Engineer: We have a nanobody and its target, the large polyvalent protein associated domain-containing protein from Acetobacteraceae, or possibly one domain of it.

Target sequence: MAQEAEMEAIASLRSDPAWASLIQSDTGDGTIAAKNIRALLKTSFPETKFSVRKLHYGTLKVTWEAGPTRDAVCAVTSRFASGTYDAHTDCHGSCLTPWMRVFGHADHIFLSRG

Starting nanobody: EVQLVESGGGLVQPGGSLRLSCAASGFSLFFAFDIGWVRRAPGKGEELVARIDVPINVTSYADSVKGRFTISADISKNTAYLQMNSLRVEDTAVYYCAKGDAGFLLGPRFVDYWGQGTLVTVSS

Backbone model:
């Protein structure tokens, strides 16, 4: 039941034309997530230049000088961050959502607005 | 608690327009991944009509309403809207504002929070 719903959600995301420009991969090292974050940030804030760097396995840092607030950028990047505890499922660490399974994730995403 | 309150339904002639509103409370639309509209027509199942990923302003529409309906959000009022133009008799349905807890509205099965519904009747 829950597994079937999760697989259906994954299949739906893979075929949804709204996300056709994103790279699909079920990886947690941060490389694919970083590429997808860059694409979404360019869509959301086309006049702002972002740096999205992988610091090490599973850890990304997003930096920019001016433009959107930290909260605004977080609203875009948080869907890729797997390190958040999910109290609804009592899941620790690697709680992967269907979004993360399709478009990649990182454990931690640090935001720095200069 | 999450609440979704729809308004704006009513009786309209074919070719007419209506704007539905969904006032959200208990969460901010700014942090919602997806919010949208599902309709249930008499004798038909539920159809996801439109959805918007608010933080990145990405929208998606059912083929049956493309070009006629527009979904939008006003974050300052915490309200989502569905502008329905060129209405047809087959658009007659109860329209529900819908939100998924994990974010993405991929169909009616993935809705975790429903509004009460607002009736739209398109009739000459």
């Amino acid at each position: 039941m829950a597994q079937e719903a999760e697989m259906e959600a994954i299949a739906s995301l893979r075929s949804d034309p709204a996300w056709a420009s994103l790279i699909q991969s079920d990886t947690g090292d941060g490389t694919i997530a970083a590429k997808n974050i860059r694409a979404l940030l360019k869509t959301s804030f086309p006049e702002t230049k972002f740096s999205v760097r992988k610091l090490h396995y599973g850890t990304l840092k997003v930096t920019w000088e001016a433009g959107p607030t930290r909260d605004a950028v977080c609203a875009v990047t948080s869907r890729f961050a797997s390190g958040t505890y999910d109290a609804h499922t009592d899941c620790h660490g690697s709680c992967l959502t269907p979004w993360m399974r399709v478009f990649g994730h990182a454990d931690h995403i640090f935001l720095s607005r200069g | 608690e999450v609440q979704l309150v729809e308004s704006g339904g009513g009786l309209v002639q074919p070719g007419g327009s209506l704007r539905l509103s969904c006032a959200a409370s208990g969460f901010s639309l700014f942090f919602a991944f997806d919010i949208g509209w599902v309709r249930r027509a008499p004798g038909k199942g539920e159809e996801l009509v439109a959805r918007i990923d608010v933080p990145i302003n990405v929208t998606s529409y059912a083929d049956s309403v493309k070009g006629r309906f527009t979904i939008s959000a006003d974050i300052s009022k915490n309200t989502a809207y569905l502008q329905m133009n060129s209405l047809r008799v087959e658009d007659t349905a109860v329209y529900y504002c819908a939100k998924g807890d994990a974010g993405f509205l991929l169909g009616p099965r993935f809705v975790d929070y429903w509004g009460q519904g607002t009736l739209v009747t398109v009739s000459s």

How does the starting design sit?

Analyst: It has no reliable placement on the target. All structures and binding outcomes here are computed predictions, with nothing measured at the bench. Residues are numbered sequentially along each chain, not by an antibody scheme. Each mutant is compared with the working design, the best so far.

Engineer: What does P55T+F104Y do to the nanobody?

Analyst: Predicted binding is reduced. Threonine frees the backbone that proline constrains in the CDR2 loop, and tyrosine adds a hydroxyl to a ring in CDR3. Neither version has a dependable pose, so contacts cannot explain the loss.

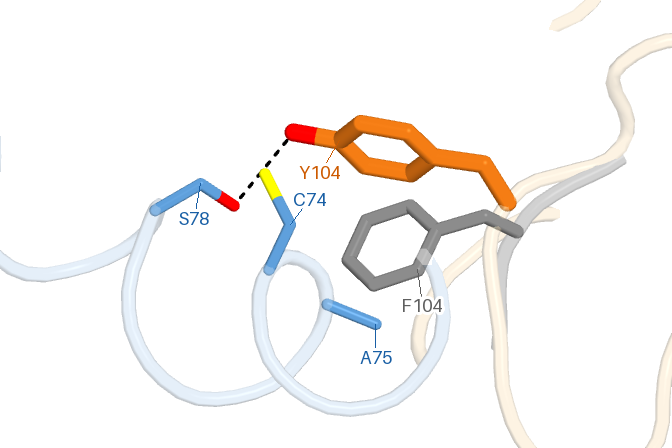
F104Y near target C74, A75 and S78, with the old binder laid onto the new pose, the old side chain gray, the new one orange and target residues blue. In every panel, a dashed line is a polar contact in that particular model; the description keeps to bonds found in a majority of the models.

Engineer: And F31W+F110M?

Analyst: That mutant is less likely to bind, by the model. It enlarges an aromatic ring in CDR1 and trades one in CDR3 for a flexible chain. Placement remains uncertain, and either replacement could be responsible.

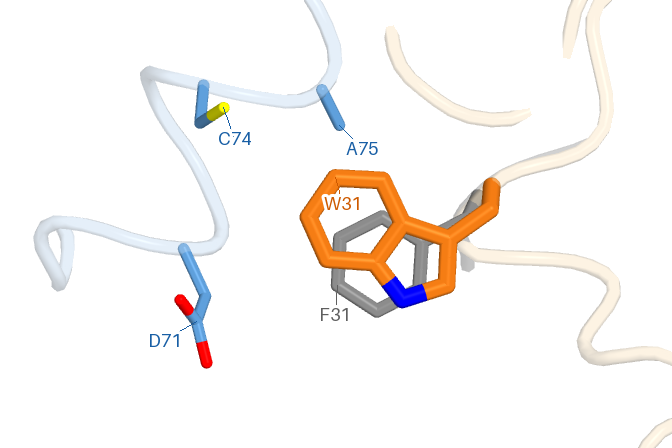
F31W beside target D71, C74 and A75.

Engineer: How about R51Y+D53E, both in CDR2?

Analyst: The pair is predicted to impair binding. Tyrosine removes a positive charge, while glutamate carries the negative charge one carbon farther out. There are no trustworthy contacts to say which matters.

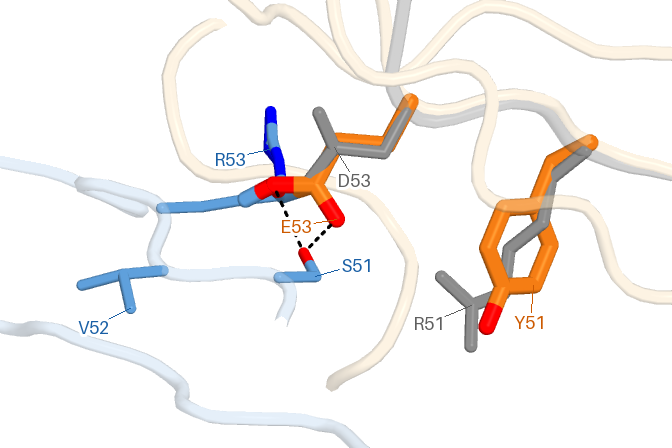
R51Y+D53E near target S51, V52 and R53, with the old binder laid onto the new pose.

Engineer: What happens with P55L+F104I?

Analyst: It gives a predicted loss. Both positions become branched and aliphatic, but the nanobody still finds no definite site.

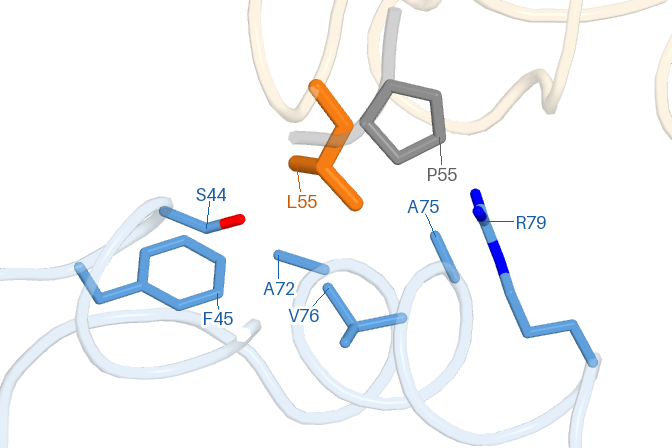
P55L among target S44, F45, A72, A75, V76 and R79.

Engineer: And R51G+P55N?

Analyst: Those replacements are predicted to be damaging. Adding glycine and removing proline could loosen CDR2, though without a settled pose that is only an inference from general chemistry.

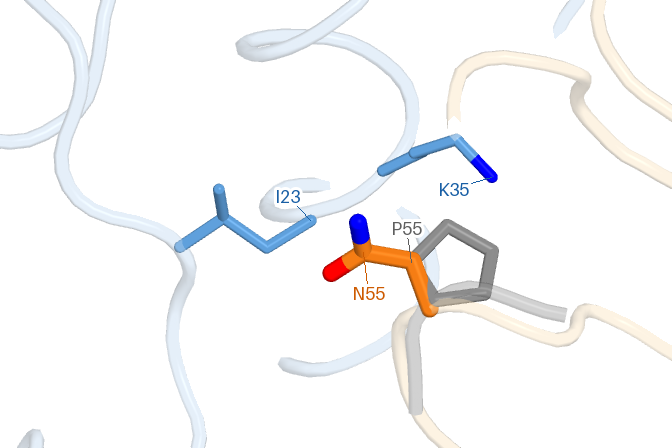
P55N near target I23 and K35, with the old binder laid onto the new pose.

Engineer: F31H+V58S+R109I changes all three loops. How does it fare?

Analyst: Predicted binding is reduced. CDR1 and CDR2 become more polar, and CDR3 loses a positive charge. The complex is too uncertain to tie any of that to a target residue.

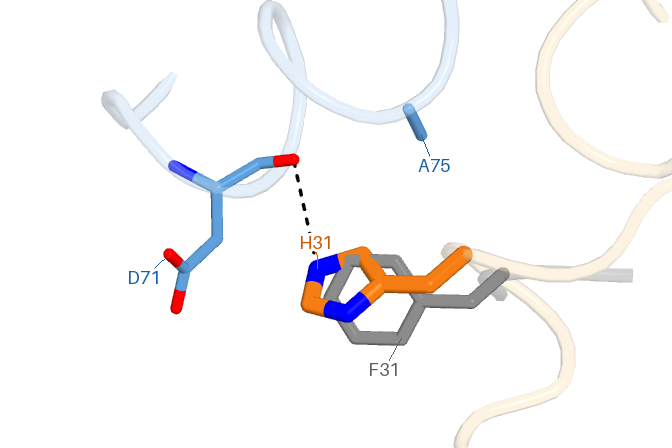
F31H beside target D71 and A75.

Engineer: What about R109G alone?

Analyst: It is predicted to impair binding. Here the effect belongs to one CDR3 position. The arginine's charge may be useful, or glycine may make the loop too mobile, but no reliable pose distinguishes the two.

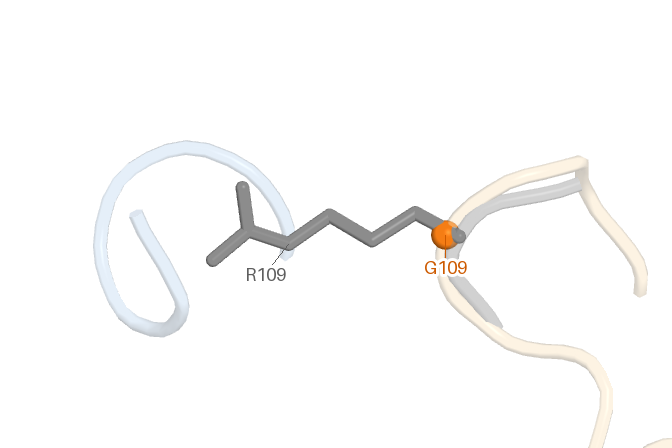
R109G with the old binder laid onto the new pose and no target residue near enough to draw.

Engineer: And D53V+P55D+F110H?

Analyst: This is a predicted loss. The negative charge moves along CDR2 from 53 to 55, and position 110 takes a smaller, polar ring. Placement is unresolved, and the starting sequence remains the working design.

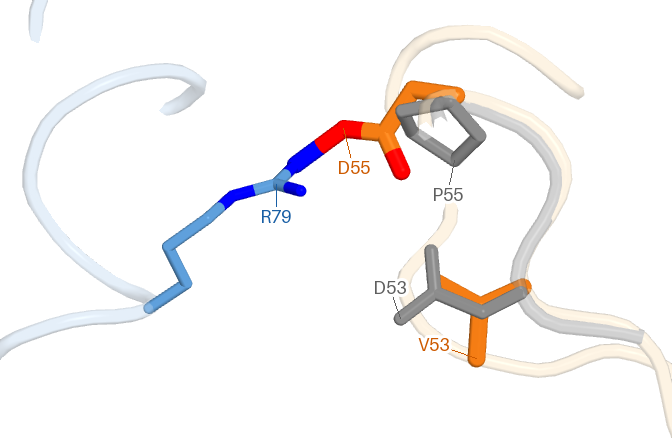
D53V+P55D near target R79, with the old binder laid onto the new pose.

Engineer: What does F30L+F110I do?

Analyst: It gives a large predicted gain and becomes the working design. The nanobody now takes a definite pose, with its L30 in CDR1 against target A75 and its I110 in CDR3 against target A5. Both alanines lie in helices, and their small methyl groups offer shallow nonpolar surfaces. Aliphatic chains plausibly fit there more closely than phenyl rings, but the replacements arrive together, so neither earns the credit alone.

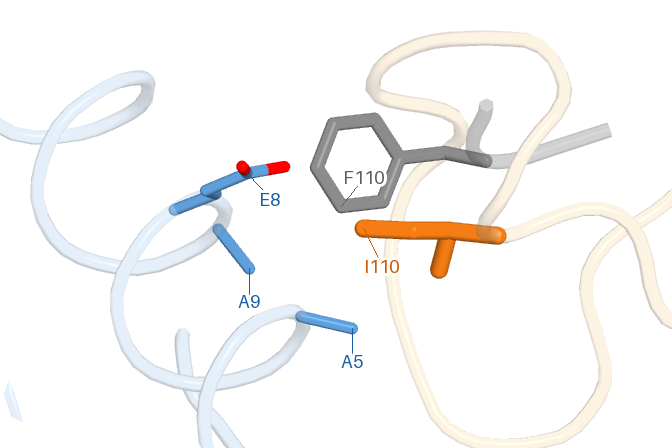
F110I beside target A5, E8 and A9.

Engineer: From there, how does I56Q+D101T+L106Y fare?

Analyst: Predicted binding is greatly reduced. In the working design, I56 of CDR2 rests against target W19, L40 and R79. In CDR3, L106 meets target A9, while D101 has no consistent partner. The mutant loses its defined pose. A polar amide may suit the largely hydrophobic patch poorly, and tyrosine may crowd the helix at target A9, but those effects are not separated.

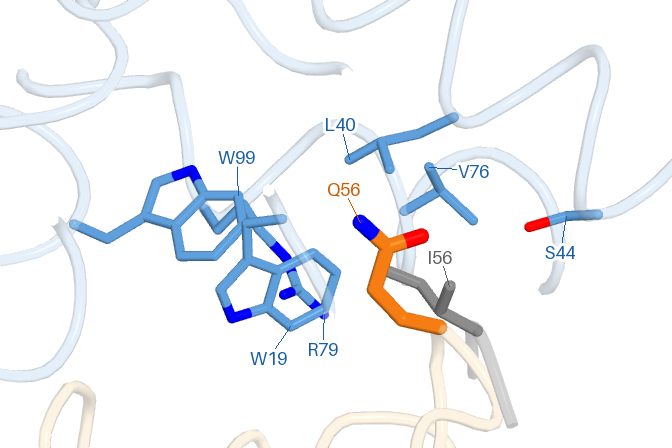
I56Q laid onto the earlier pose, among target W19, L40, V76 and R79.

Engineer: What about F31A+D53W?

Analyst: That mutant is far less likely to bind, by the model. The binder's F31 lies against target D71, C74 and A75, and its D53 forms a salt bridge with target R79. Alanine gives up most of that packing surface, and tryptophan puts bulk where the complementary charge was. Either could explain why the placement becomes uncertain.

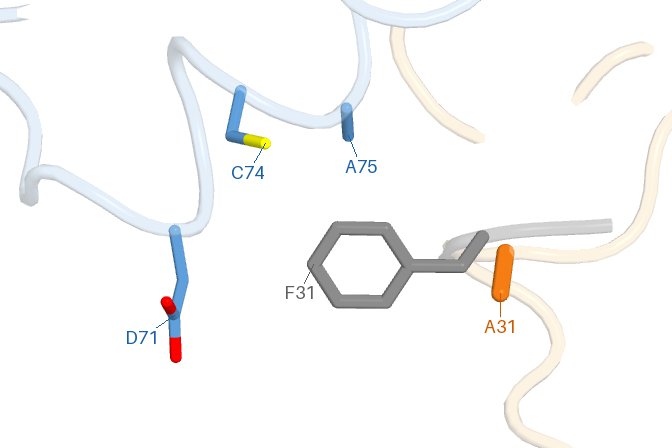
F31A laid onto the earlier pose, beside target D71, C74 and A75.

Engineer: And D53Y+I56T?

Analyst: It brings a large predicted loss, with no dependable pose. Tyrosine cannot reproduce the charge pairing with target R79. Threonine keeps isoleucine's branching but brings a hydroxyl toward target W19 and L40. Both original side chains touch target R79, so the pair may undermine the same part of the interface.

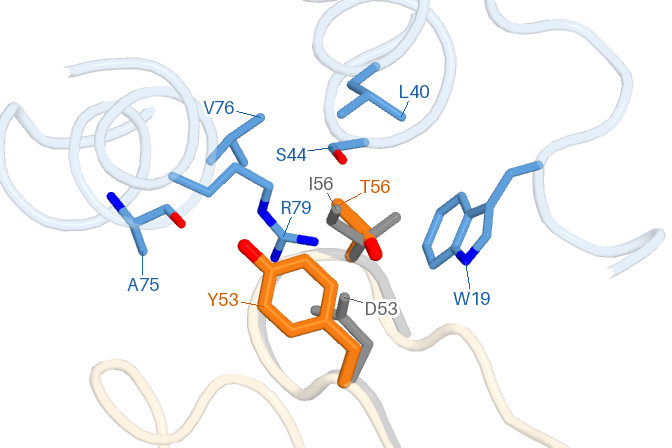
D53Y+I56T laid onto the earlier pose, among target W19, L40, V76 and R79.

Engineer: What happens with F31L+D53M+D101H?

Analyst: The combination is predicted to be severely damaging, and the mutant has no clear placement. It removes the ring lying along target D71, C74 and A75, as well as the acid paired with target R79. Those seem likelier causes than the change at binder D101, which lacks a steady contact, although an effect on CDR3's shape is possible.

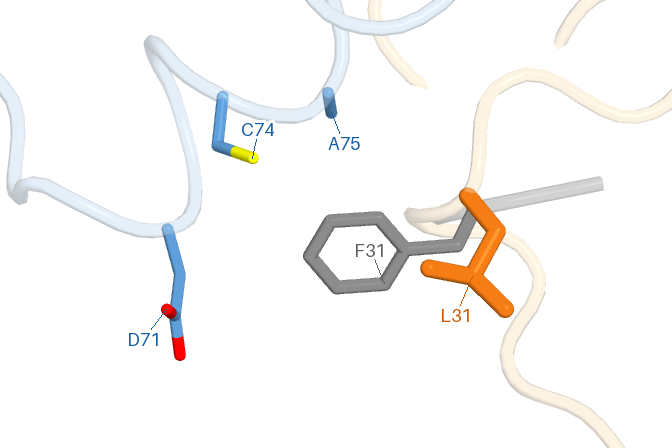
F31L laid onto the earlier pose, beside target D71, C74 and A75.

Engineer: How about F31I by itself?

Analyst: It is predicted to impair binding greatly. This single replacement is enough to unsettle the pose, even though isoleucine is hydrophobic. I infer that the helical surface at target D71, C74 and A75 suits the flat phenyl ring better than a branched chain. It also means the losses with F31A and F31L cannot simply be blamed on their accompanying replacements.

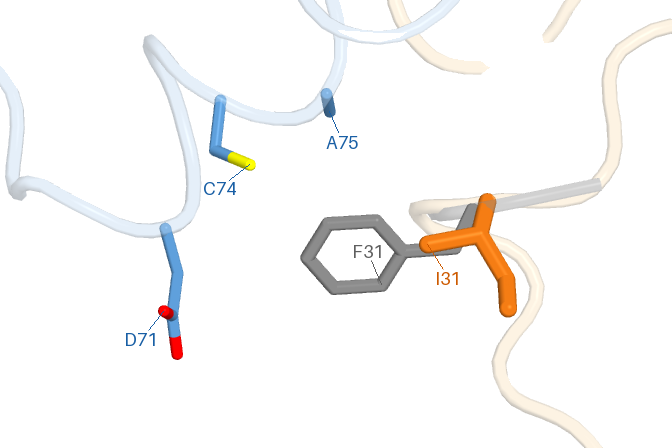
F31I laid onto the earlier pose, beside target D71, C74 and A75.

Engineer: And I56V by itself?

Analyst: Predicted binding is improved, and V56 joins the working design. Isoleucine touches target W19, L40 and R79, whereas valine touches W19 and V76. Elsewhere, the binder's F31 loses its contact with target D71. Valine is one carbon smaller and still nonpolar, unlike the glutamine and threonine in earlier mutants. It may let CDR2 settle more comfortably, though the contacts alone do not establish why it helps.

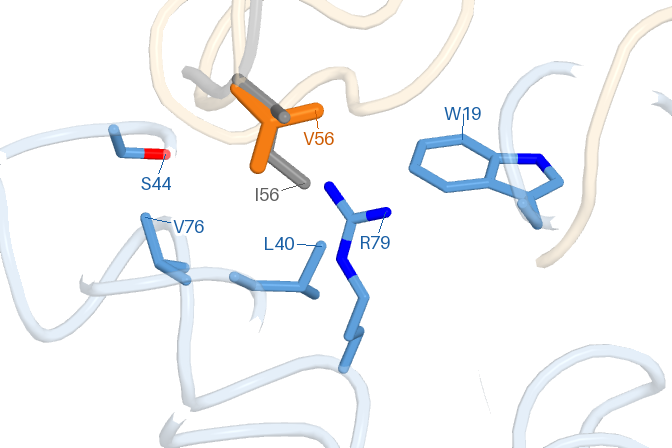
I56V among target W19, L40, S44, V76 and R79.

Engineer: What does D34G+P55A+F104Y do?

Analyst: It is predicted to be advantageous, and all three replacements carry forward. Position 34 in CDR1 has no steady target contact before or after. Alanine at 55 keeps proline's contact with target A75. Phenylalanine at 104 meets target L13 and W99, while tyrosine here meets only L13. Meanwhile, binder V56 gains target L40, and binder D53 loses its packing against target W19.

These shifts do not clearly explain the gain, which may come from the loops adjusting. F104Y also appears in the unfavorable P55T+F104Y mutant, so tyrosine cannot be assumed to help by itself.

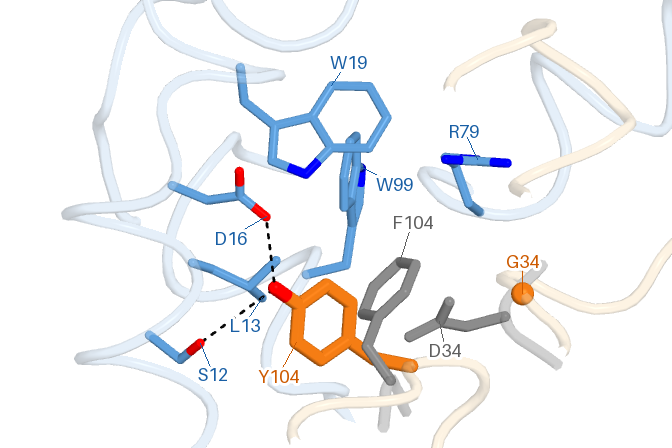
D34G+F104Y with target S12, L13, D16, W19, R79 and W99.

Engineer: How does L30T+F31M+Y104F fare?

Analyst: It gives a large predicted loss. Where leucine at 30 rests against target A75, threonine only grazes it. The binder's F31 lies against target C74 and A75, and in this comparison D71 too, but methionine merely brushes A75 and S78. Position 104 contacts target L13 with either ring. Weaker CDR1 packing is therefore the likeliest cause, consistent with F31I, and the working design stays as it is.

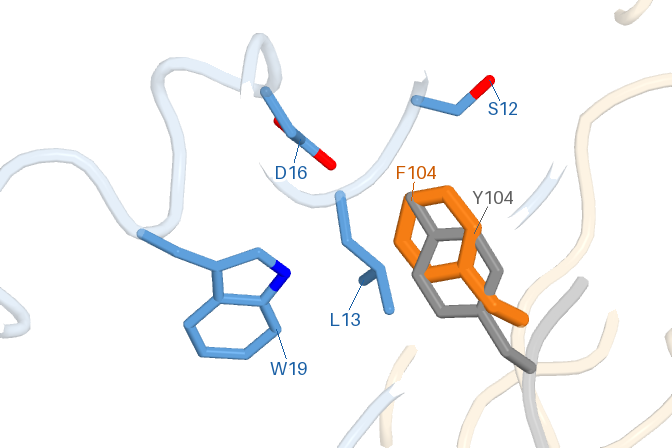
Y104F beside target S12, L13, D16 and W19.

Engineer: What about V58I+G107V+I110L?

Analyst: This mutant is more likely to bind, by the model, and becomes the working design. In CDR2, isoleucine at 58 keeps valine's contact with target W19 and offers more nonpolar surface. In CDR3, valine at 107 lightly touches target E8 and S12, where glycine has no regular contact. Isoleucine at 110 by now meets target A5 and E8, and leucine reaches A9 as well. Fuller coverage of that helix may contribute, although no replacement is isolated.

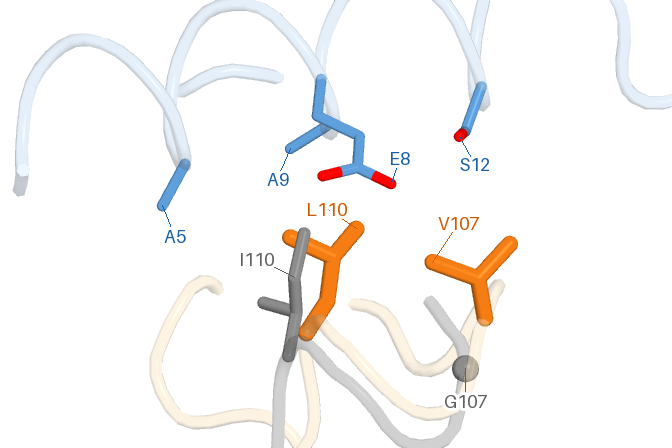
G107V+I110L along target A5, E8, A9 and S12.

Engineer: And I58L+Y104V+L110I?

Analyst: Predicted binding is essentially unchanged, so the working design is kept. Leucine at 58 retains target W19 and adds A18. Tyrosine at 104 now lies against both L13 and W99 of the target, and valine gives these up for a faint touch on A9. Isoleucine at 110 keeps target A5 and A9 but loses E8. Gains and losses may offset each other, or these positions may simply accept several hydrophobic shapes.

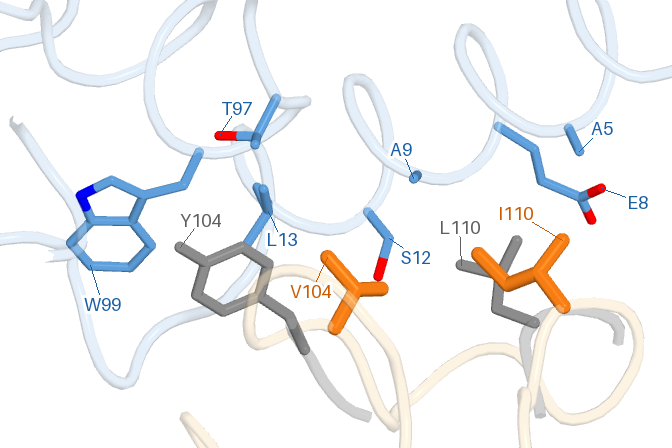
Y104V+L110I with target A5, E8, A9, L13 and W99.

Engineer: Which design comes out best overall?

Analyst: It is the one carrying F30L+D34G+P55A+I56V+V58I+F104Y+G107V+F110L. Its predicted binding is greatly improved over the start, and its interface is modelled with confidence.

Final nanobody: EVQLVESGGGLVQPGGSLRLSCAASGFSLLFAFGIGWVRRAPGKGEELVARIDVAVNITSYADSVKGRFTISADISKNTAYLQMNSLRVEDTAVYYCAKGDAGYLLVPRLVDYWGQGTLVTVSS

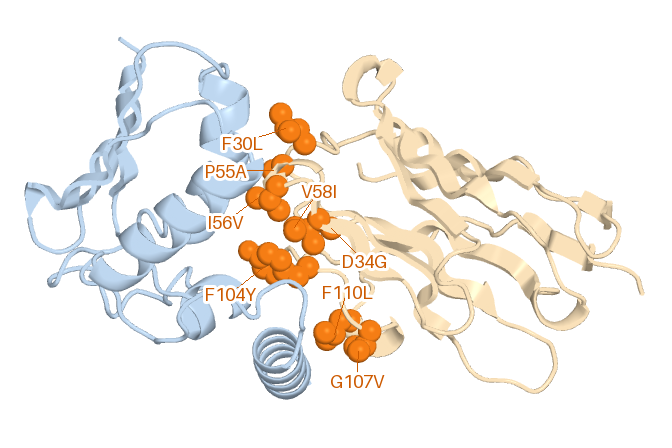
The whole final complex, with the target pale blue, the binder pale orange and side chains that differ from the start as orange spheres.

Engineer: So what does this target want from a binder?

Analyst: The predictions favor closely fitted nonpolar side chains from all three loops, supported by complementary charges. In CDR1, that means leucine at 30 against target A75 and phenylalanine at 31 against target C74 and A75, with binder F33 resting on target R79. In CDR2, they favor alanine at 55 on target A75, compact valine at 56 among target W19, L40 and V76, and an aliphatic chain at 58 on target W19. The evidence is clearest at 31 and 56, where single replacements change the outcome.

CDR3 sets Y104 against target L13 and W99, L106 against target S12 and L13, and L110 along target A5, E8 and A9. Valine at 104 and isoleucine at 110 are predicted to be tolerated, at least together with leucine at 58. Salt bridges join binder R51 to target D16, binder D53 to target R79, and binder R109 to target E8. Every mutant altering one of those charged binder residues shows a predicted loss, though only position 109 is changed alone.

The predictions therefore favor keeping those charges and F31. More tentatively, since the evidence comes from combined replacements, they favor avoiding polar side chains at 30 and 56 and the original pair of phenyl rings at 30 and 110.